The binder covered a face of the YacL family protein from Pasteurella skyensis where strands bearing acidic and hydrophobic side chains met loops studded with prolines and aromatic rings. All structures and binding effects described here came from computation, and none was measured.

Target sequence: MEYQFTRTALGMIAKCSMEHEAFAYWINNELEGTSDLTLILNKVAECKKVYPSPFEWSLKGKEYSLYIENDEVTVKANNLAATNIEKEQLEEGFDFYTQESFAICGIDDFEQFLLAYQSF

Starting antibody Fv: VH: EVQLVESGGDLVKPGGSLKLSCAASRFPLIIYRMSWVRQTPDKRLEWVATITKLGSRTYYPDSVKGRFTISRDNAKNTLYLQMSSLRSEDTAMYYCARSELFLPQYWGQGTSVTVSS VL: DVVMTQTPLSLPVSLGDQASISCRSSQSYVNEYAYLLFHWYLQKPGQSPKVLMYKVTNRFSGVSDRFSGSGSGTDFTLKISRVEAEDLGVYFCSQNYRNLITFGAGTKLELK

Here is the predicted structure of the unmutated complex.
């Protein structure tokens, strides 16, 4: 996973490579202060401590939700699984989602992303 | 709405092979763990395989380990189950299931496999 | 190997009755995080199984509050406060123990 951070007058902005853009959208729009970041880093540590035993945790956001499922971390748009799709869209449903709607990475990459965000 | 459609079920002889497919639509398969679960004629449910989101790990019960292989093609949004050395005990309705947070929460309608002389 | 024992295997009821279904696991999964991947499914005639309860006590989306789940360790119970016709079918418990999934044999909830 590749990422860059920029400080602007309105705050810090993350950008991620094409396959991981949803992580950038999630971190820019869903994290509410350092307390959320600390909570998530603690859950990452808990997950790694008990691995490979099943560990799951999720954090629902307004538009994007985060999922930890063992060493697989997923961000997805809330409307991706709850889309009310018409019958016509069903026939065309092969491409009704985009790269911006979801991303997945390993837990170590995710941890490094969070630590880099925290220290920037 | 989520759609999972299994196919490839057939009548086969003992020792034969069969490949099942599960076509997913209206969601990207890559962001979910996927499983195959079978229902035998006596209506019991038996889990037969799980594959991780990126396909890095697979899990099987001893009853099918070494004979069945779960795989996924995330680009085609399709899950597979390759079955070999089939036995009469493998006769069942085979469901694919999408899991979120280790919960197999959406199941297809199933495809029927019969292993008989 | 984990064995999931459901009792009863058949539960005849009248509409409006309270119903109770038990499930016992031969092994309990506990780690320092200490949570159970224990779920209940309902299979209605001619349908695939559908999630009813997850992580012991949580109702899946759209499930009536007439359903409640309880239990810990190895012993789990599903209760229906007032049975309705839509509740009829076969109930299965399941557990994920060290990445291996096991189902109970099922309990058929049927009219007397």
């Amino acid at each position: 996973m590749e990422y860059q951070f920029t400080r602007t007058a309105l705050g810090m902005i993350a950008k991620c490579s094409m396959e991981h853009e949803a992580f950038a959208y999630w971190i820019n729009n869903e994290l509410e202060g350092t307390s959320d970041l600390t909570l998530i880093l603690n859950k990452v540590a808990e997950c790694k401590k008990v691995y490979p035993s099943p560990f799951e945790w999720s954090l629902k956001g307004k538009e994007y939700s985060l999922y930890i499922e063992n060493d697989e971390v997923t961000v997805k748009a809330n409307n991706l699984a709850a889309t009310n799709i018409e019958k016509e869209q069903l026939e065309e449903g092969f491409d009704f989602y985009t790269q911006e709607s979801f991303a997945i990475c390993g837990i170590d990459d995710f941890e490094q992303f969070l630590l880099a965000y925290q220290s920037f | 709405e989520v759609q999972l459609v299994e196919s490839g079920g057939d009548l086969v002889k003992p020792g034969g092979s069969l490949k099942l497919s599960c076509a997913a639509s209206r969601f990207p398969l890559i962001i979910y763990r996927m499983s195959w679960v079978r229902q035998t004629p006596d209506k019991r449910l038996e889990w037969v395989a799980t594959i991780t989101k990126l396909g890095s790990r697979t899990y099987y019960p001893d009853s099918v380990k070494g004979r069945f292989t779960i795989s996924r093609d995330n680009a085609k949004n399709t899950l597979y189950l390759q079955m070999s050395s089939l036995r009469s005990e493998d006769t069942a309705m085979y469901y694919c299931a999408r899991s979120e947070l280790f919960l197999p929460q959406y199941w297809g309608q199933g495809t029927s496999v019969t292993v008989s002389s | 190997d984990v064995v999931m024992t459901q009792t009863p295997l058949s539960l005849p009821v009248s509409l409006g009755d309270q119903a109770s279904i038990s499930c016992r696991s031969s092994q309990s999964y506990v780690n320092e995080y200490a949570y159970l991947l224990f779920h209940w499914y309902l299979q209605k005639p001619g349908q695939s199984p559908k999630v009813l309860m997850y992580k012991v006590t949580n109702r899946f989306s759209g499930v009536s509050d007439r359903f409640s789940g309880s239990g810990s360790g190895t012993d789990f119970t599903l209760k229906i406060s007032r049975v309705e016709a839509e509740d009829l079918g076969v109930y299965f418990c399941s557990q994920n123990y060290r990445n291996l999934i096991t189902f109970g044999a099922g309990t058929k909830l049927e009219l007397k």

Numbering ran sequentially along each chain. Binder residues are marked heavy or light, and all others belong to the target.

The first variant, heavy E100F with light N96Y, underperformed the starting design in silico by a wide margin. In CDR-H3, heavy E100 had formed a salt bridge with K76 and rested against Y67, while light N96 had only grazed P54. Phenylalanine could not keep that charge pairing, but the variant could not be placed reliably, and neither swap was isolated.

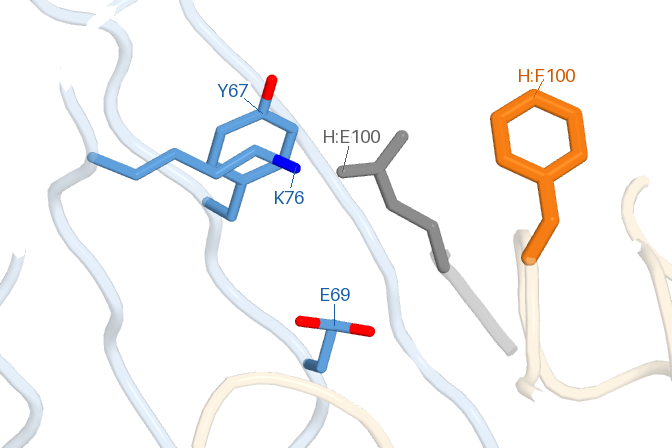
Heavy E100F is overlaid on the earlier pose near target Y67, E69 and K76, with the old side chain gray, the new one orange and target residues blue. Throughout, dashed lines are the polar contacts of just the one model drawn; some don't hold up in repeat predictions, and the text doesn't count them.

Heavy L101F with light Y33N also underperformed badly in silico. Heavy L101 had nestled among E56, S58, Y67 and E69, and light Y33 had lain against E46 and F55. A rigid ring may have crowded the leucine's site, though no dependable pose emerged to check this.

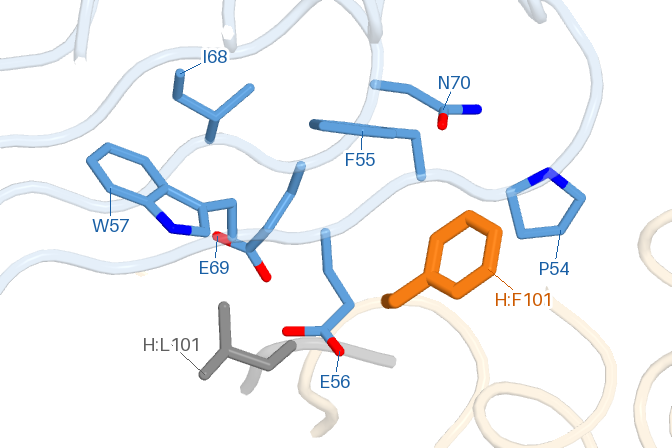
Heavy L101F is overlaid on the earlier pose beside target P54 to W57 and I68 to N70.

On its own, heavy F102Y severely underperformed in silico. The phenylalanine had been surrounded by P54, F55, E56, E69 and N70. Adding just a hydroxyl left the binding mode uncertain, suggesting that the site lacked room or a suitable partner for it.

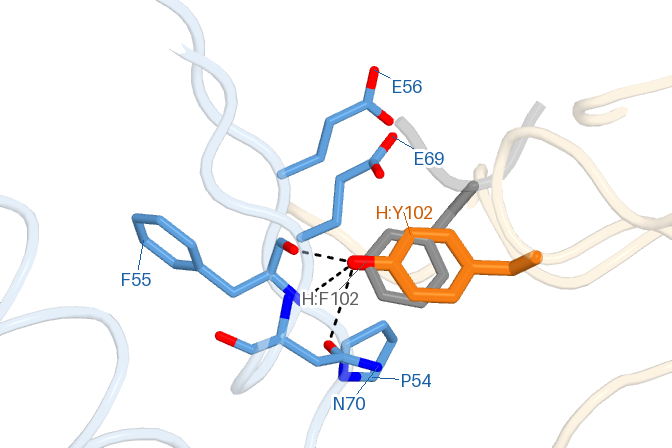
Heavy F102Y appears with target P54, F55, E56, E69 and N70.

Heavy E100Q underperformed sharply in silico, again without a trustworthy pose. Glutamine kept roughly the glutamate's shape but dropped its charge. The salt bridge to K76 therefore probably mattered in the starting arrangement, consistent with the earlier phenylalanine variant.

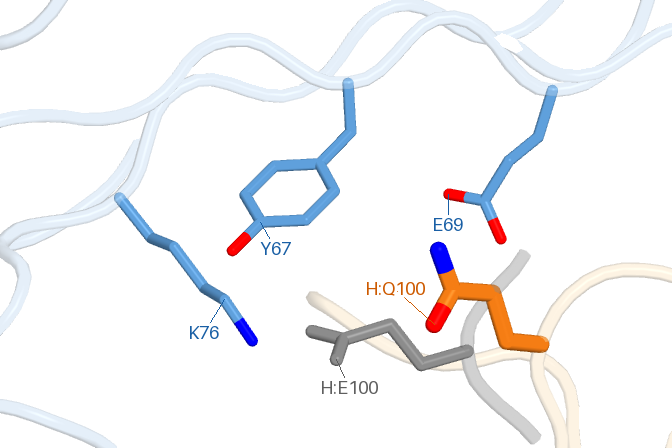
Heavy E100Q is overlaid on the earlier pose near target Y67, E69 and K76.

With light L37F, the design greatly underperformed in silico. This CDR-L1 leucine had sat against P54, and the variant's placement was unresolved. Aromatic rings often pair well with proline, but this spot may have been too tight for one.

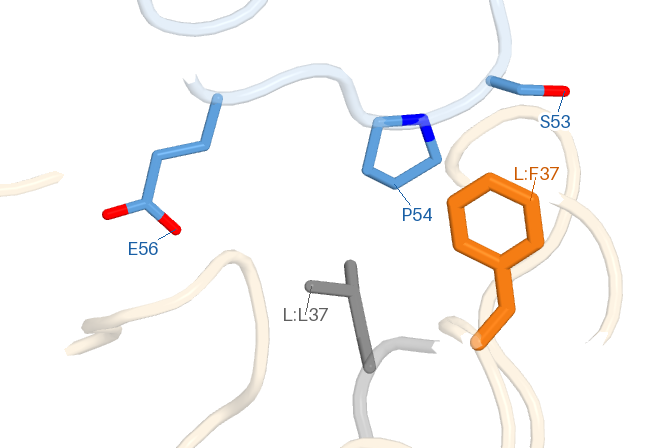
Light L37F is shown beside target S53, P54 and E56.

Heavy I30F with heavy T52N outperformed the starting design in silico and became the incumbent. In CDR-H1, heavy position 30 went from touching target F102 and I104 to lying against the target's aromatic pair, Y97 and F102. In CDR-H2, the asparagine met E72 more fully than threonine had.

The pose shifted, bringing heavy I31 to Y97 and heavy L54 against E72 and C105, while heavy R33 lost its salt bridge to E72. Better packing plausibly outweighed that loss, though the credit belonged to the pair.

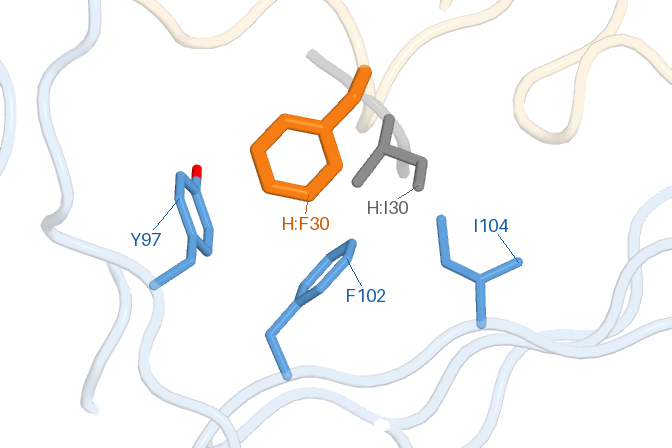
Heavy I30F is drawn with target Y97, F102 and I104.

Light N99Y underperformed the new incumbent heavily in silico. This CDR-L3 asparagine had hydrogen-bonded to N70 and the P52 backbone. Tyrosine instead leaned on Y51, P52 and N70 and bonded to the S53 backbone. Heavy R33 regained its salt bridge, but heavy F102 left P54 and heavy R26 approached the like-charged K87. The compact amide apparently suited this loop better than a ring.

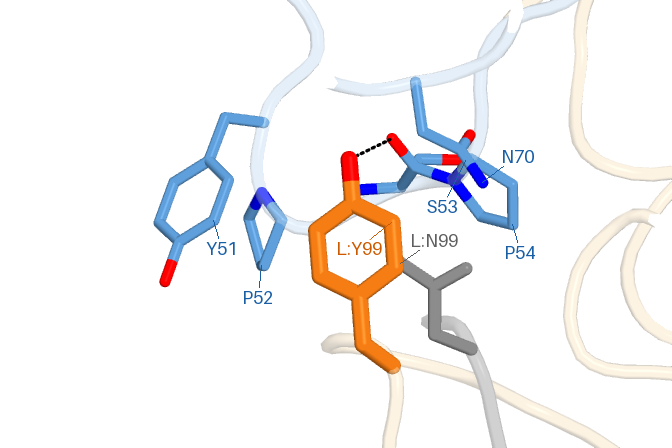
Light N99Y is shown among target Y51, P52, S53, P54 and N70.

Pairing heavy Y32F with heavy R57M gave a variant that underperformed in silico. Heavy position 32 had no lasting target contact either way. Methionine still touched D71 but gave up the arginine's salt bridge there and its contact with Y51. A nonpolar group beside the carboxylate may have been the cost, even though heavy N52 gained a hydrogen bond to D71.

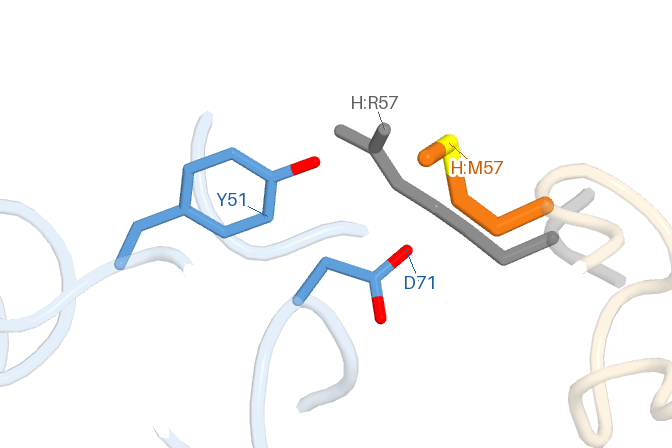
Heavy R57M appears beside target Y51 and D71.

Heavy F27L with heavy Y59K underperformed in silico. Heavy F27 had brushed F94, and heavy Y59 had hydrogen-bonded to Y51. Neither replacement held a steady target contact, and the binder adopted a different pose, so the effect could not be traced to either lost interaction.

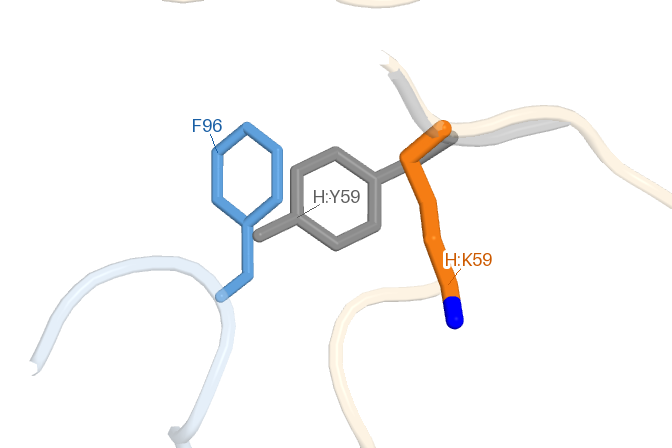
Heavy Y59K is shown near target F96, with the old binder overlaid on the new pose.

Light R98D combined with light N99Y underperformed drastically in silico and yielded no credible pose. Light R98 had rested on P52, beside the hydrogen bonds of light N99. Since the tyrosine had already fared poorly alone, the charge reversal could only be said not to have rescued it.

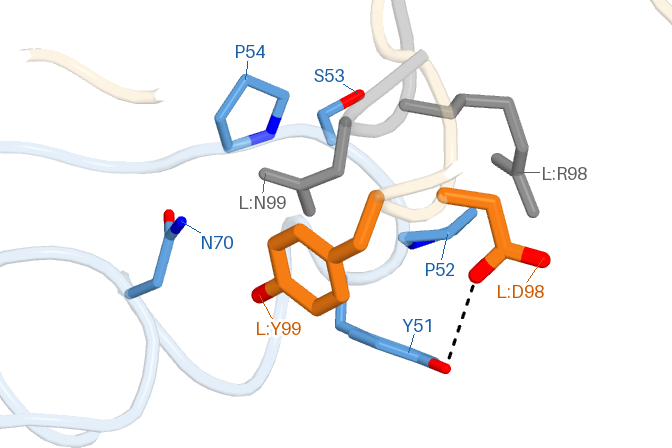
Light N99Y and light R98D are drawn with target Y51, P52, S53, P54 and N70.

The variant carrying heavy R26L and light N31L underperformed in silico. The heavy leucine reached E91, where arginine had made no persistent contact, and the light leucine lost the asparagine's faint touches on V50 and S53. These small changes did not clearly explain the result.

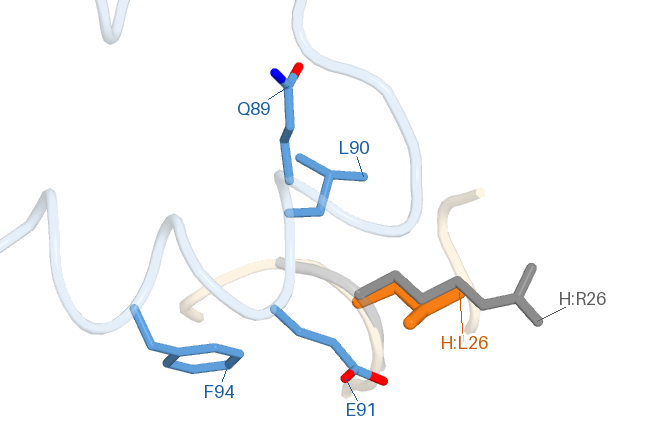
Heavy R26L is shown near target Q89, L90, E91 and F94.

Heavy R33W with light Y33N outperformed the incumbent in silico and replaced it. The arginine had only skimmed N70 and E72, whereas tryptophan lay against E69 and N70 and hydrogen-bonded to E72. Its broad ring and NH donor seemed well matched to this polar patch, though the swaps were not separated. Light N33 gave up the tyrosine's contact with F55.

The pose moved again. Heavy N52 gained a hydrogen bond to E72, heavy K53 gained one to T74 and heavy P28 reached I85, while heavy F102 withdrew from F55, E69 and N70. Light Y33N had also been in the poor heavy L101F variant, so it was evidently tolerable in at least this setting.

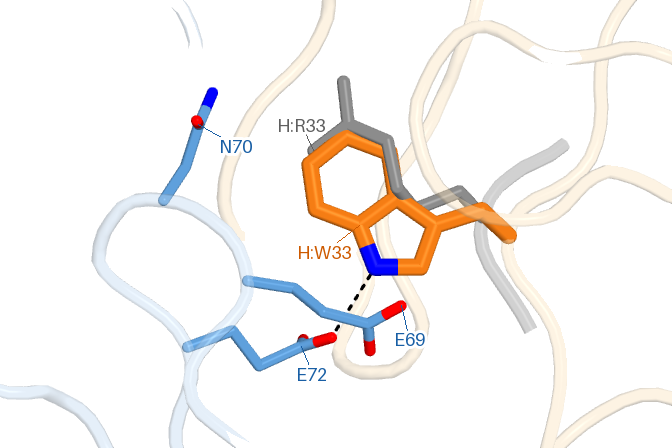
Heavy R33W appears with target E69, N70 and E72.

Heavy Y32L with heavy N52D markedly underperformed in silico and could not be positioned with confidence. Heavy Y32 had made no stable target contact, but heavy N52 had hydrogen-bonded to E72. Aspartate would replace that donor with a negative charge facing another, a likely penalty, although the leucine might also have disturbed its own loop.

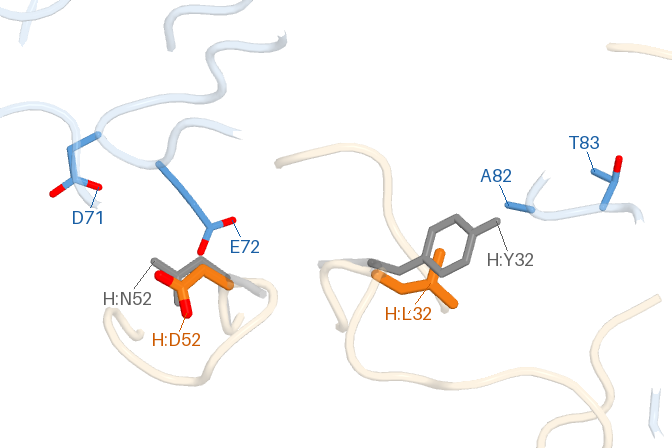
Heavy N52D and heavy Y32L are overlaid on the earlier pose with target D71, E72, A82 and T83.

Heavy F30L roughly matched the incumbent in silico and was not kept. Leucine held on to target F102 but lost Y97, and heavy L54 slipped off E72. An aromatic ring thus appeared dispensable here, provided a hydrophobic side chain still met target F102.

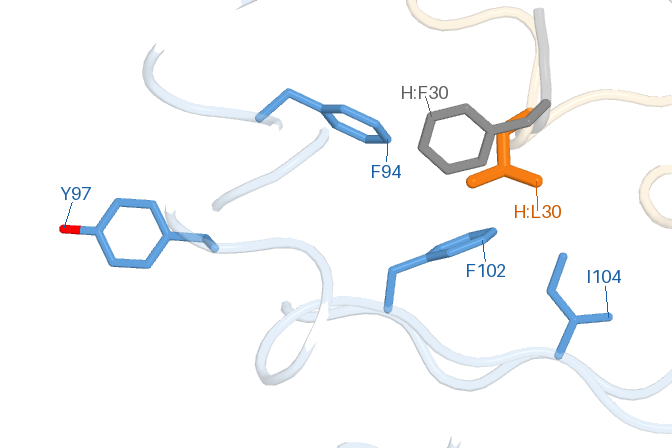
Heavy F30L is drawn with target F94, Y97, F102 and I104.

Together, heavy F102V and light K55R underperformed steeply in silico, leaving the pose in doubt. Heavy F102 had by then only glanced off P54 and N70, while light K55 in CDR-L2 had formed a salt bridge with E56. Arginine preserved that charge, so the old contacts offered little explanation. Valine may have altered the shape of CDR-H3.

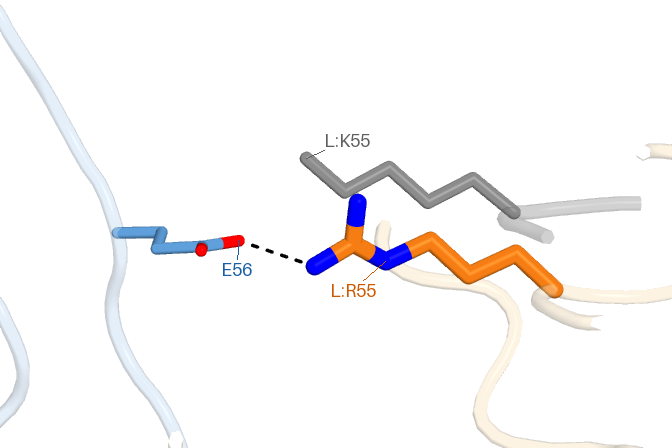
Light K55R is shown beside target E56.

Heavy R57S outperformed the incumbent in silico and took its place. Serine traded the arginine's salt bridge and packing at D71 for a hydrogen bond to the same residue, and heavy P28 left I85. Read alongside the methionine variant, this suggested that D71 suited a polar partner but did not require a positive one.

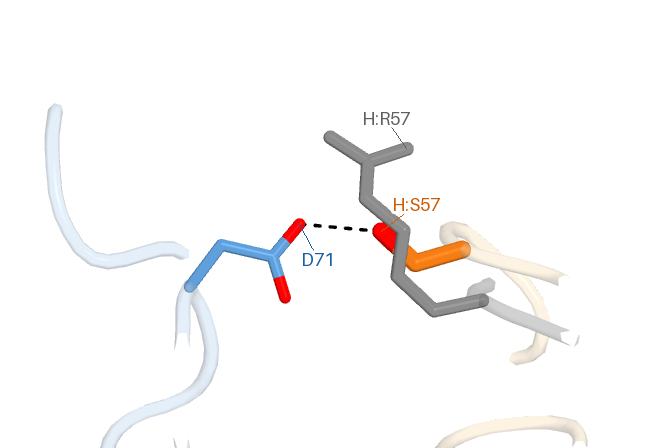
Heavy R57S appears next to target D71.

That variant was the best overall. It carried heavy I30F, R33W, T52N and R57S with light Y33N, had a confidently modelled interface, and far outperformed the starting design in silico.

Final design: VH: EVQLVESGGDLVKPGGSLKLSCAASRFPLFIYWMSWVRQTPDKRLEWVATINKLGSSTYYPDSVKGRFTISRDNAKNTLYLQMSSLRSEDTAMYYCARSELFLPQYWGQGTSVTVSS VL: DVVMTQTPLSLPVSLGDQASISCRSSQSYVNENAYLLFHWYLQKPGQSPKVLMYKVTNRFSGVSDRFSGSGSGTDFTLKISRVEAEDLGVYFCSQNYRNLITFGAGTKLELK

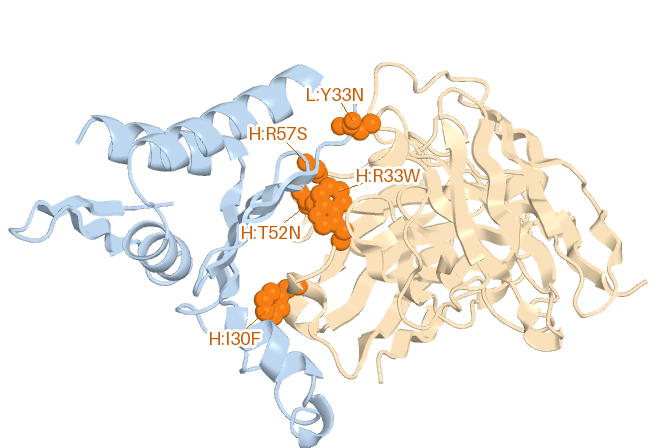
The whole final complex shows the target in pale blue, the binder in pale orange and the side chains changed from the start as orange spheres.

Overall, the predictions favored hydrophobic side chains at heavy 28, 30 and 31 over the target's F94, Y97 and F102 patch, with heavy L54 against I104 and C105. Along the acidic stretch from E69 to E72, they favored hydrogen-bond donors: tryptophan at heavy 33, asparagine at heavy 52, tyrosine at heavy 59 and serine at heavy 57, the only gain isolated to a single swap. Heavy K53 paired with E69 and light K55 with E56, while light L37, R98 and N99 held the loop around P52 and P54.

The predictions disfavored larger rings at light 37 and 99 and tyrosine at heavy 102. Less certainly, because they came in paired swaps, they disfavored phenylalanine at heavy 101, an acid at heavy 52 and a nonpolar residue at heavy 57. Removing the charge of heavy E100 was costly in the starting pose, but that residue ended up near the like-charged E56, so its value in the final arrangement remained open.